The target is Coenzyme PQQ synthesis D from Actinomycetes, possibly a single domain of it.

Target sequence: MTASAVPDTVPSIRTQARFRRMRGTTMVGVGPAALELSDTAVVILGHVDGRRSVARIGELVAQEFGIDADEATADVLDLVRDLAGSGVLALEAPEGP

Starting minibinder: SKKEEVLKKLEELYQIGAGGLETLSALGDILDIVEEEENPEEIKKKLEEFKKNYKEEQEARKNSPEAEEYKESGKIIKEIIDELEKMLQ

The predicted pose of the binder on its target:
């Protein structure tokens, strides 16, 4: 396992990523590869701003869907790891104290 | 160079997720325009054409369910293009 995403990780959208919206479907890709984003993934990515940690995004998602914060954070971690692996997201440590 | 400064600005806007996914989709197209052209005057021409086409698409969809999303992204995209064109002067 080479991904280093943890709750304190700060994701950002890489400029190689391209988003396409088609009749209720959102696709994201880097180069020729593309994958379809779930509605939940779209919500999570809407909170990615290069400053919020995974944990903070999880809190926002939990409030929005009325679910447990730990469950939302796990969902965010899974997505962030997948999208970092595909080159859509860059991962950084949180900025200083 | 003017092109490199524009690319840096676009990268910053992309990283902060400016305006949501509809805006990011348009920013990707703008990035492609800027990356493809070396001549600042050609970049400006293509950015003006993109802005016009985006505004026409916004008008074409103003009575659709997604009209509000396109109205918001249209404002953001216009402001971004106007700023980039000033940087290319």
């Amino acid at each position: 396992m080479t991904a280093s995403a943890v709750p304190d990780t700060v994701p950002s959208i890489r400029t190689q990523a391209r988003f396409r919206r088609m009749r209720g479907t959102t696709m994201v890709g880097v180069g020729p590869a593309a994958l379809e984003l779930s509605d939940t993934a779209v919500v999570i990515l809407g909170h990615v701003d290069g400053r919020r940690s995974v944990a903070r995004i999880g809190e926002l998602v939990a409030q929005e869907f009325g679910i447990d914060a730990d469950e939302a954070t796990a969902d965010v971690l899974d997505l962030v790891r997948d999208l970092a692996g595909s080159g859509v997201l860059a991962l950084e440590a949180p900025e200083g104290p | 160079s003017k092109k490199e400064e524009v690319l840096k600005k676009l990268e910053e806007l992309y990283q902060i997720g400016a305006g949501g996914l509809e805006t990011l989709s348009a920013l990707g197209d703008i990035l492609d325009i800027v990356e493809e052209e070396e001549n600042p005057e050609e970049i400006k021409k293509k950015l003006e054409e993109f802005k016009k086409n985006y505004k026409e698409e916004q008008e074409a969809r103003k009575n659709s369910p997604e009209a509000e999303e396109y109205k918001e992204s249209g404002k953001i995209i216009k402001e971004i293009i106007d700023e980039l064109e000033k940087m290319l002067q």

All structures and shifts in binding described here are computed predictions, and none has been checked by experiment.

If you make E22Y and S25D in the starting binder, predicted binding goes down sharply. On binder helix 2, Glu22 originally forms a salt bridge with target Arg21, and Ser25 hydrogen-bonds to the backbone of target Phe19. The variant has no reliable placement on the target. Aspartate normally cannot donate a side-chain hydrogen bond as serine does, which may contribute. The starting design remains the incumbent.

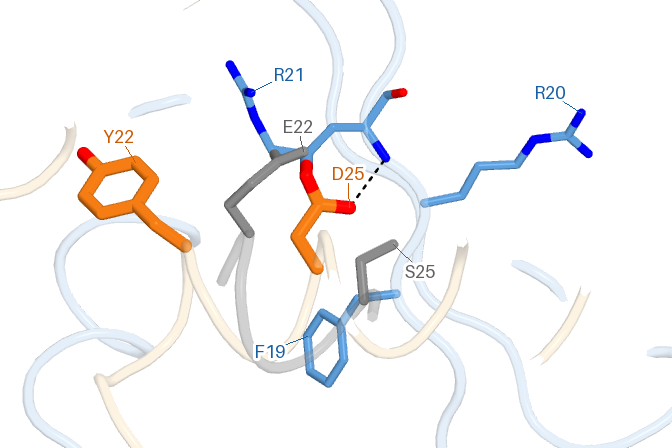
S25D and E22Y, with old side chains in gray, new ones in orange, and target Phe19, Arg20 and Arg21 in blue. These views use one predicted model apiece and draw its polar contacts as dashes; the description keeps to bonds found in a majority of the models.

The binder is changed by Y14E, I16A and A26G. What follows for predicted binding is severe impairment, and the changes are dropped. In the incumbent, Tyr14 on helix 1 lies against target Ile13, Arg14 and Thr15 and hydrogen-bonds to the backbone of target Ala17. Binder Ile16 only grazes the target, and Ala26 has no consistent partner. The variant's binding mode is uncertain, but a charge in place of a packed ring could be costly.

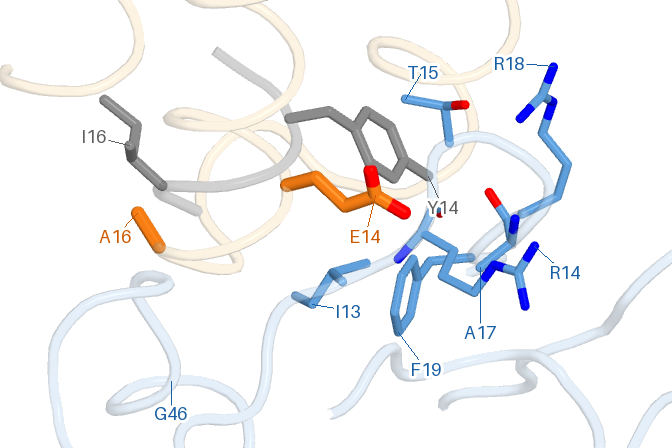
Y14E and I16A, overlaid on the incumbent's pose, near target Ile13, Arg14, Thr15 and Ala17.

What E22I, L31K and D32N do to predicted binding is weaken it, so the incumbent stays. They remove the acids that pair with target Arg21 and Arg18, and put lysine where binder Leu31 rests on target Thr15. The new contacts cannot be trusted, though a more positive helix plausibly suits this arginine-rich surface less well.

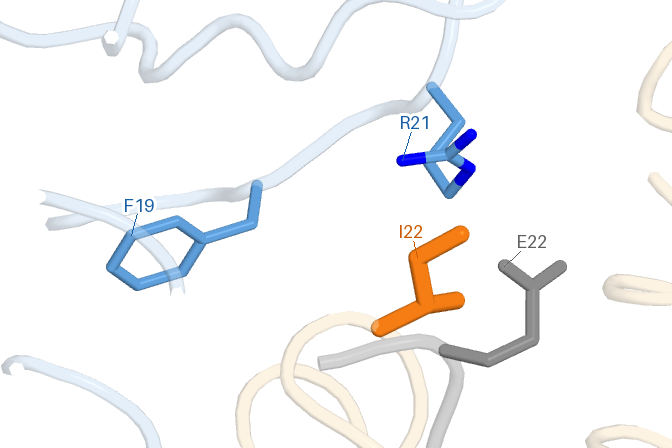
E22I beside target Phe19 and Arg21.

If you make S25Q alone, predicted binding stays about where it is. Binder Ser25's hydrogen bond to the backbone of target Phe19 gives way to one with the backbone of target Arg21, and the glutamine lies along target Arg20. Elsewhere, binder Gln15 gains packing with target Ser12 and a backbone hydrogen bond with target Gly50. The exchange appears roughly even and is not kept.

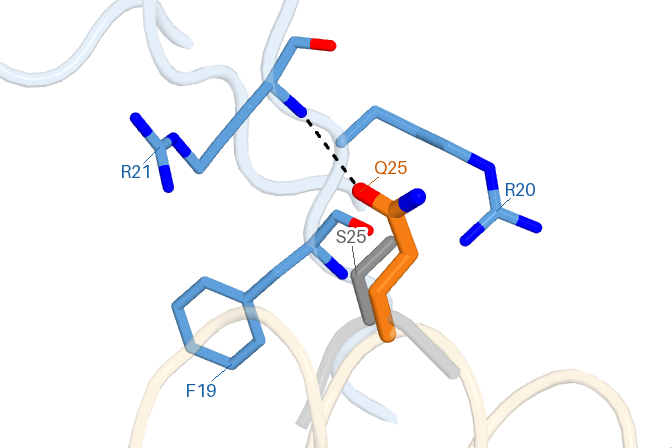
S25Q with target Phe19, Arg20 and Arg21.

The binder is changed by Q15G, I16N and D32Q. What follows is impaired binding in the prediction, and the incumbent stands. Binder Gln15 and Ile16 originally brush the region around target Asp49, while Asp32 pairs with target Arg18. No dependable pose emerges. Glycine may loosen helix 1 and glutamine cannot keep the salt bridge, but these effects are not separated.

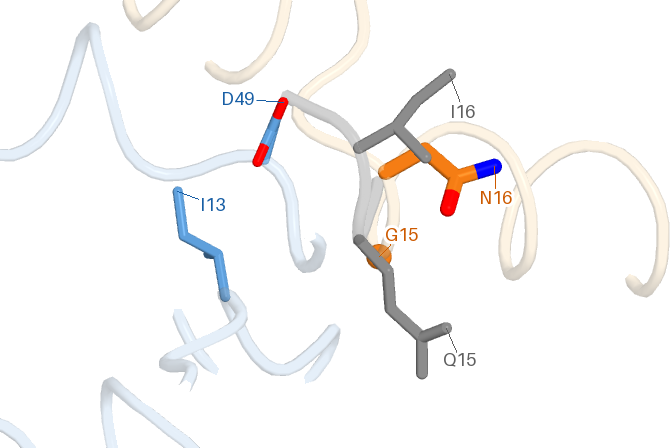
Q15G and I16N near target Ile13 and Asp49.

What E22A and L31S do to modelled binding is weaken it greatly, and neither is retained. Both shorten binder side chains that lean on the target, Glu22 on Arg21 and Leu31 on Thr15. Lost packing is a reasonable guess at the cause, although the variant's structure is too uncertain to show it.

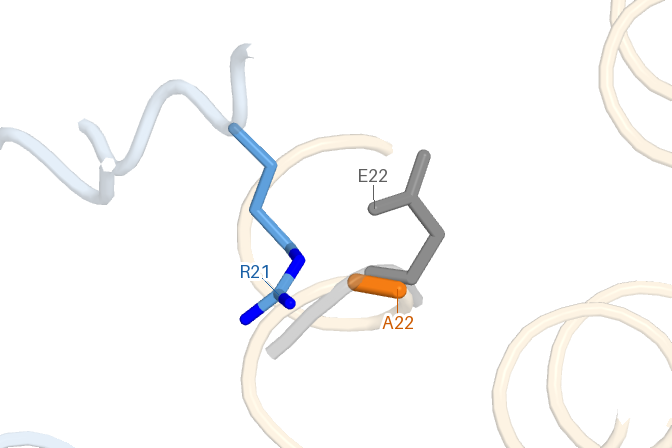
E22A next to target Arg21.

If you make Y14V, Q15E and E85I, binding is expected to fall steeply, which leaves the incumbent in place. The binder loses the Tyr14 ring and hydroxyl and gains an acid near target Asp49, while Glu85 on helix 4 has no lasting contact to lose. Repulsion between the acids is possible, but without a credible pose no single change can be blamed.

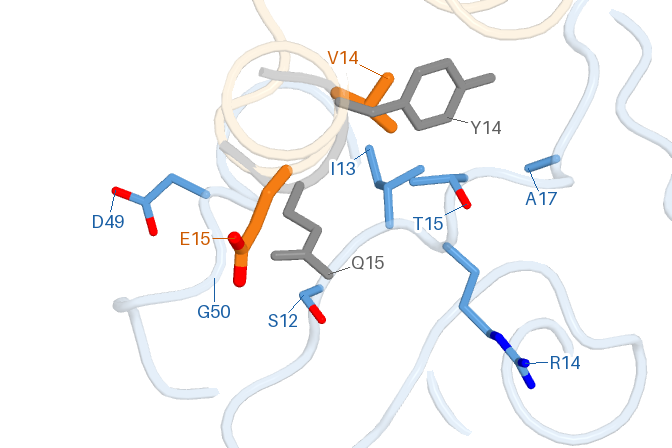
Y14V and Q15E among target Ser12, Ile13, Thr15, Asp49 and Gly50.

The binder is changed by I16V, E22R and L31Y. A large predicted impairment follows, and the variant is set aside. It trims a marginal contact at binder position 16, reverses the charge facing target Arg21, and puts a bulky ring where leucine meets target Thr15. Crowding there is conceivable, but the complex is not modelled with confidence.

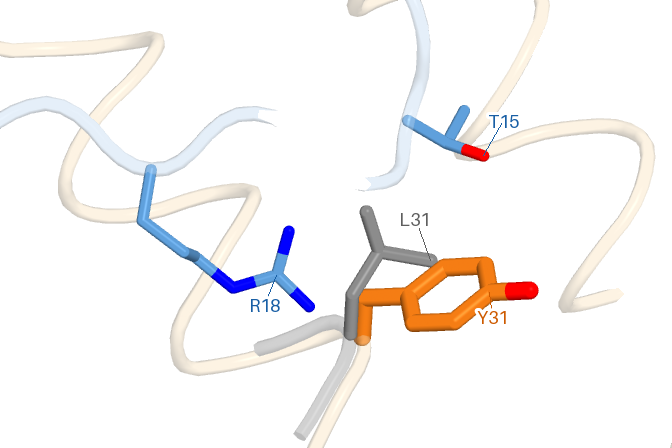
L31Y, overlaid on the incumbent's pose, with target Thr15 and Arg18.

What E22R alone does to predicted binding is leave it about as is. The salt bridge with target Arg21 becomes a close approach of like charges, yet the binder's new arginine still packs against that residue. The bridge thus seems dispensable, and E22R by itself does not account for the previous variant's loss. The incumbent keeps Glu22.

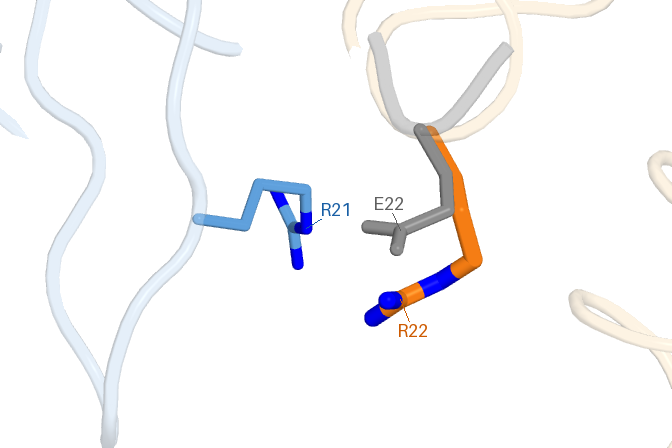
E22R facing target Arg21.

If you make I16R, predicted binding goes up. Binder Ile16 only skims target Val48 and Asp49, whereas the longer arginine hydrogen-bonds to the backbone of Asp49 and lies against target Arg51. These contacts apparently outweigh the nearness of two positive charges, perhaps because arginines can stack their flat ends. This variant becomes the incumbent.

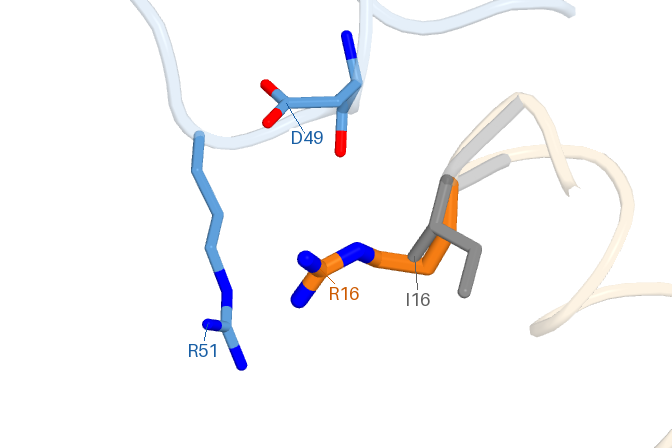
I16R with target Asp49 and Arg51.

The binder is changed by R16A, E66K and E69V. What follows for computed binding is heavy impairment, so the changes are discarded. Alanine cannot reach as Arg16 does to target Asp49 and Arg51. On binder helix 4, valine removes the Glu69 salt bridge with target Arg21, and lysine replaces an acid at the fringe of target Arg23. Any of these could hurt, and the variant's placement is unresolved.

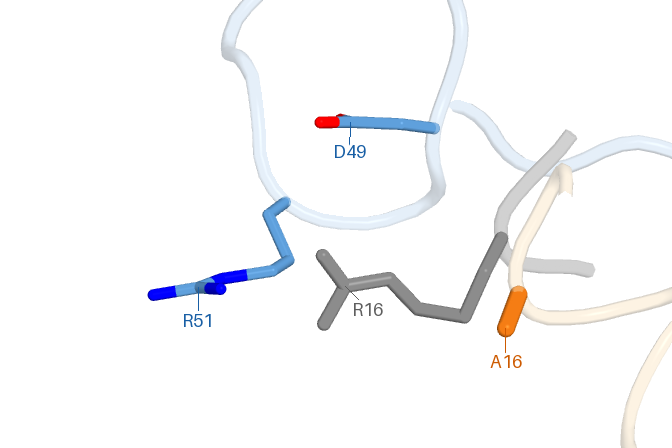
R16A beside target Asp49 and Arg51.

What E11S, Y14V and L31I do to predicted binding is strengthen it, and all are carried forward. Binder Ser11 keeps the packing against target Thr15 and adds a hydrogen bond to it, while Ile31 preserves leucine's contact with the same threonine. Of the tyrosine's partners, Val14 retains only target Ile13. Binder Gln15 gains a backbone hydrogen bond with target Gly50, and Glu22 stops packing against target Arg21. The new hydrogen bonds may explain the gain, though the credit belongs to the set. Tyrosine is evidently not required in this setting.

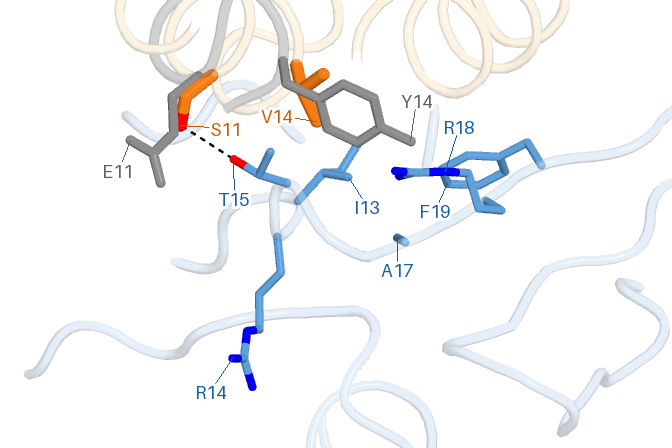
Y14V and E11S near target Ile13, Arg14, Thr15 and Ala17.

If you make Q15A and L21F, modelled binding rises, giving a new incumbent. Binder Leu21 touches target Phe19 and Val42, and phenylalanine keeps those contacts while extending to target Arg21, Thr26, Leu45 and Gly46. Binder Ala15 holds the backbone bond to target Gly50, which needs no side chain, and Glu22 again rests on target Arg21. Fuller coverage of a largely nonpolar patch is a likely reason, although L21F is not tested alone.

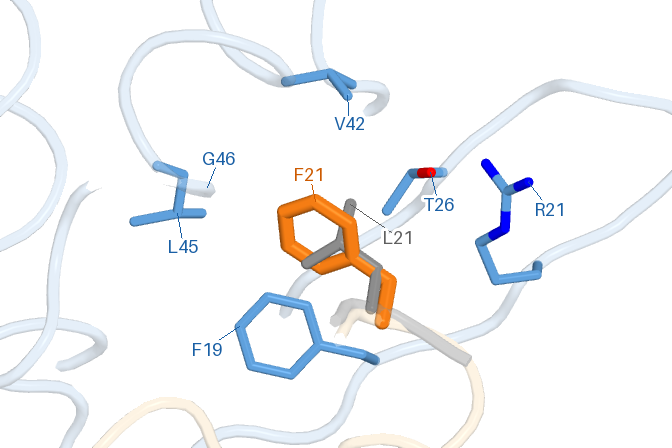
L21F with target Phe19, Arg21, Thr26, Val42, Leu45 and Gly46.

The binder is changed by S11E, A15Q and E56K. The predicted result is impairment, and the incumbent is unchanged. Binder Glu11 still touches target Thr15 but lacks serine's hydrogen bond. Binder Gln15 keeps the bond to target Gly50 and adds packing with target Ser12, while position 56 on helix 3 makes no regular contact before or after. The lost hydrogen bond is the most visible candidate for the decline.

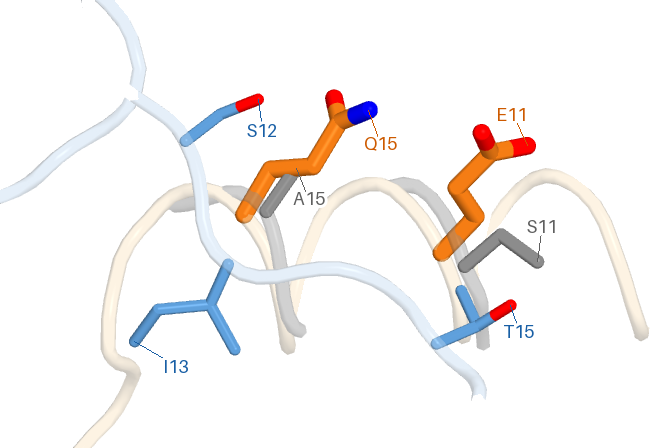
A15Q and S11E beside target Ser12, Ile13 and Thr15.

What S25Q does to this incumbent's predicted binding is leave it much the same. Binder Ser25 now hydrogen-bonds to target Arg20 as well as the backbone of target Phe19. Glutamine instead packs against both and bonds to the backbone of target Arg21. Either neutral polar side chain seems able to serve this strand, and serine stays.

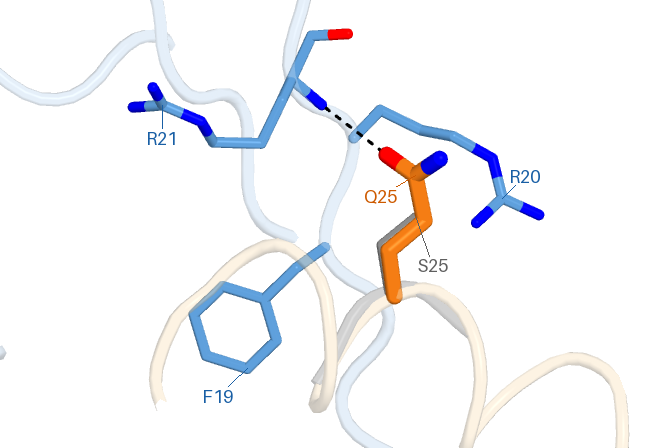
S25Q alongside target Phe19, Arg20 and Arg21.

If you make A15Q and E69N, computed binding drops a long way, and the pair is rejected. Binder Asn69 loses the salt bridge with target Arg21 and finds no stable replacement. Binder Gln15 meets target Ser12, but the backbone bond to target Gly50 is gone, and binder Phe21 loses touch with target Gly46. The earlier variant containing A15Q suffers less, which suggests that Glu69 matters without isolating it.

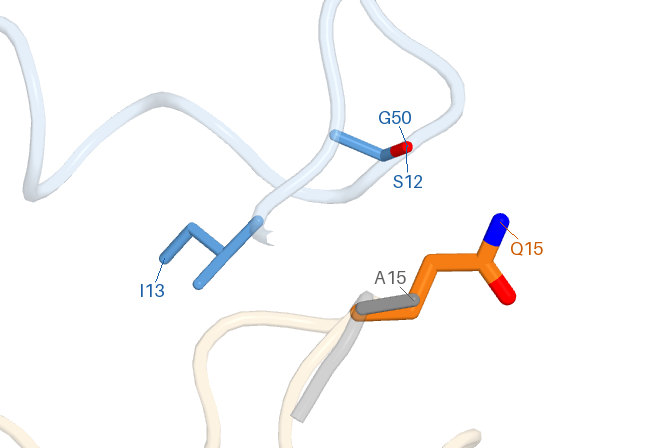
A15Q with target Ser12, Ile13 and Gly50.

The binder is changed by A15V, I31E and D32E. What follows for predicted binding is severe impairment, and the incumbent holds. The changes put a branched side chain near target Gly50, a charge where binder Ile31 meets target Thr15, and a longer acid opposite target Arg18. Each might disturb a close fit, but there is no trustworthy pose to tell which does.

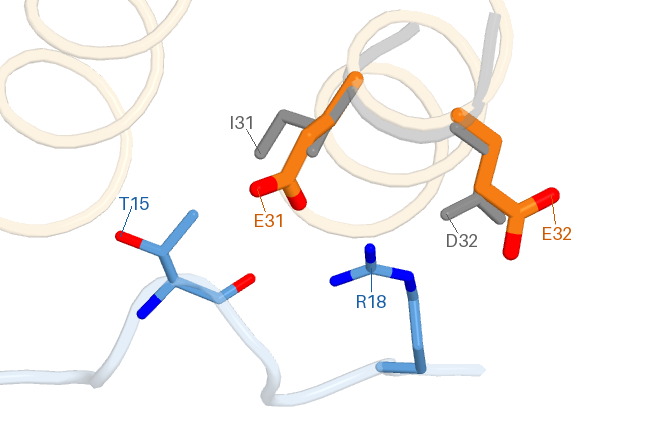
I31E and D32E, overlaid on the incumbent's pose, with target Thr15 and Arg18.

The best design overall carries E11S, Y14V, Q15A, I16R, L21F and L31I. It is predicted to bind far better than the starting design, and its interface is modelled with confidence.

Final sequence: SKKEEVLKKLSELVARGAGGFETLSALGDIIDIVEEEENPEEIKKKLEEFKKNYKEEQEARKNSPEAEEYKESGKIIKEIIDELEKMLQ

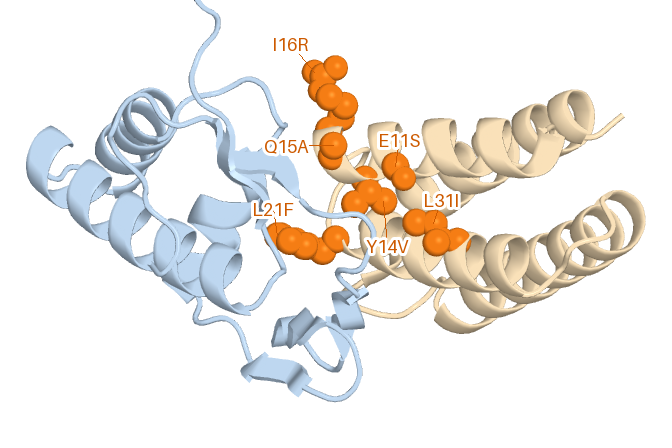
The whole final complex, with the target in pale blue, the binder in pale orange, and side chains that differ from the start as orange spheres.

On binder helix 1, the predictions favor compact side chains followed by a long one. Ser11 hydrogen-bonds to target Thr15, Val14 covers target Ile13, and Ala15 sits where the backbone bonds to target Gly50. Binder Arg16, which reaches target Asp49 and Arg51, is the only gain traced to a single change.

On binder helix 2, they favor an aromatic ring at position 21 for the patch around target Phe19, Val42 and Leu45, a neutral hydrogen-bonding residue at 25, and an aliphatic one at 31. Binder Asp29 and Asp32, with Glu69 on helix 4, supply acids for target Arg20, Arg18 and Arg21 respectively, though Asp29 is never varied. Binder position 22 accepts glutamate or arginine, so length may count for more there than charge.

The predictions argue against removing the binder's acids at 32 and 69, placing an acid at 14 or 25, and putting a charged, small polar or aromatic residue at 31. Each of these cautions comes from variants with several changes, so it is less certain for any one position than for the combination.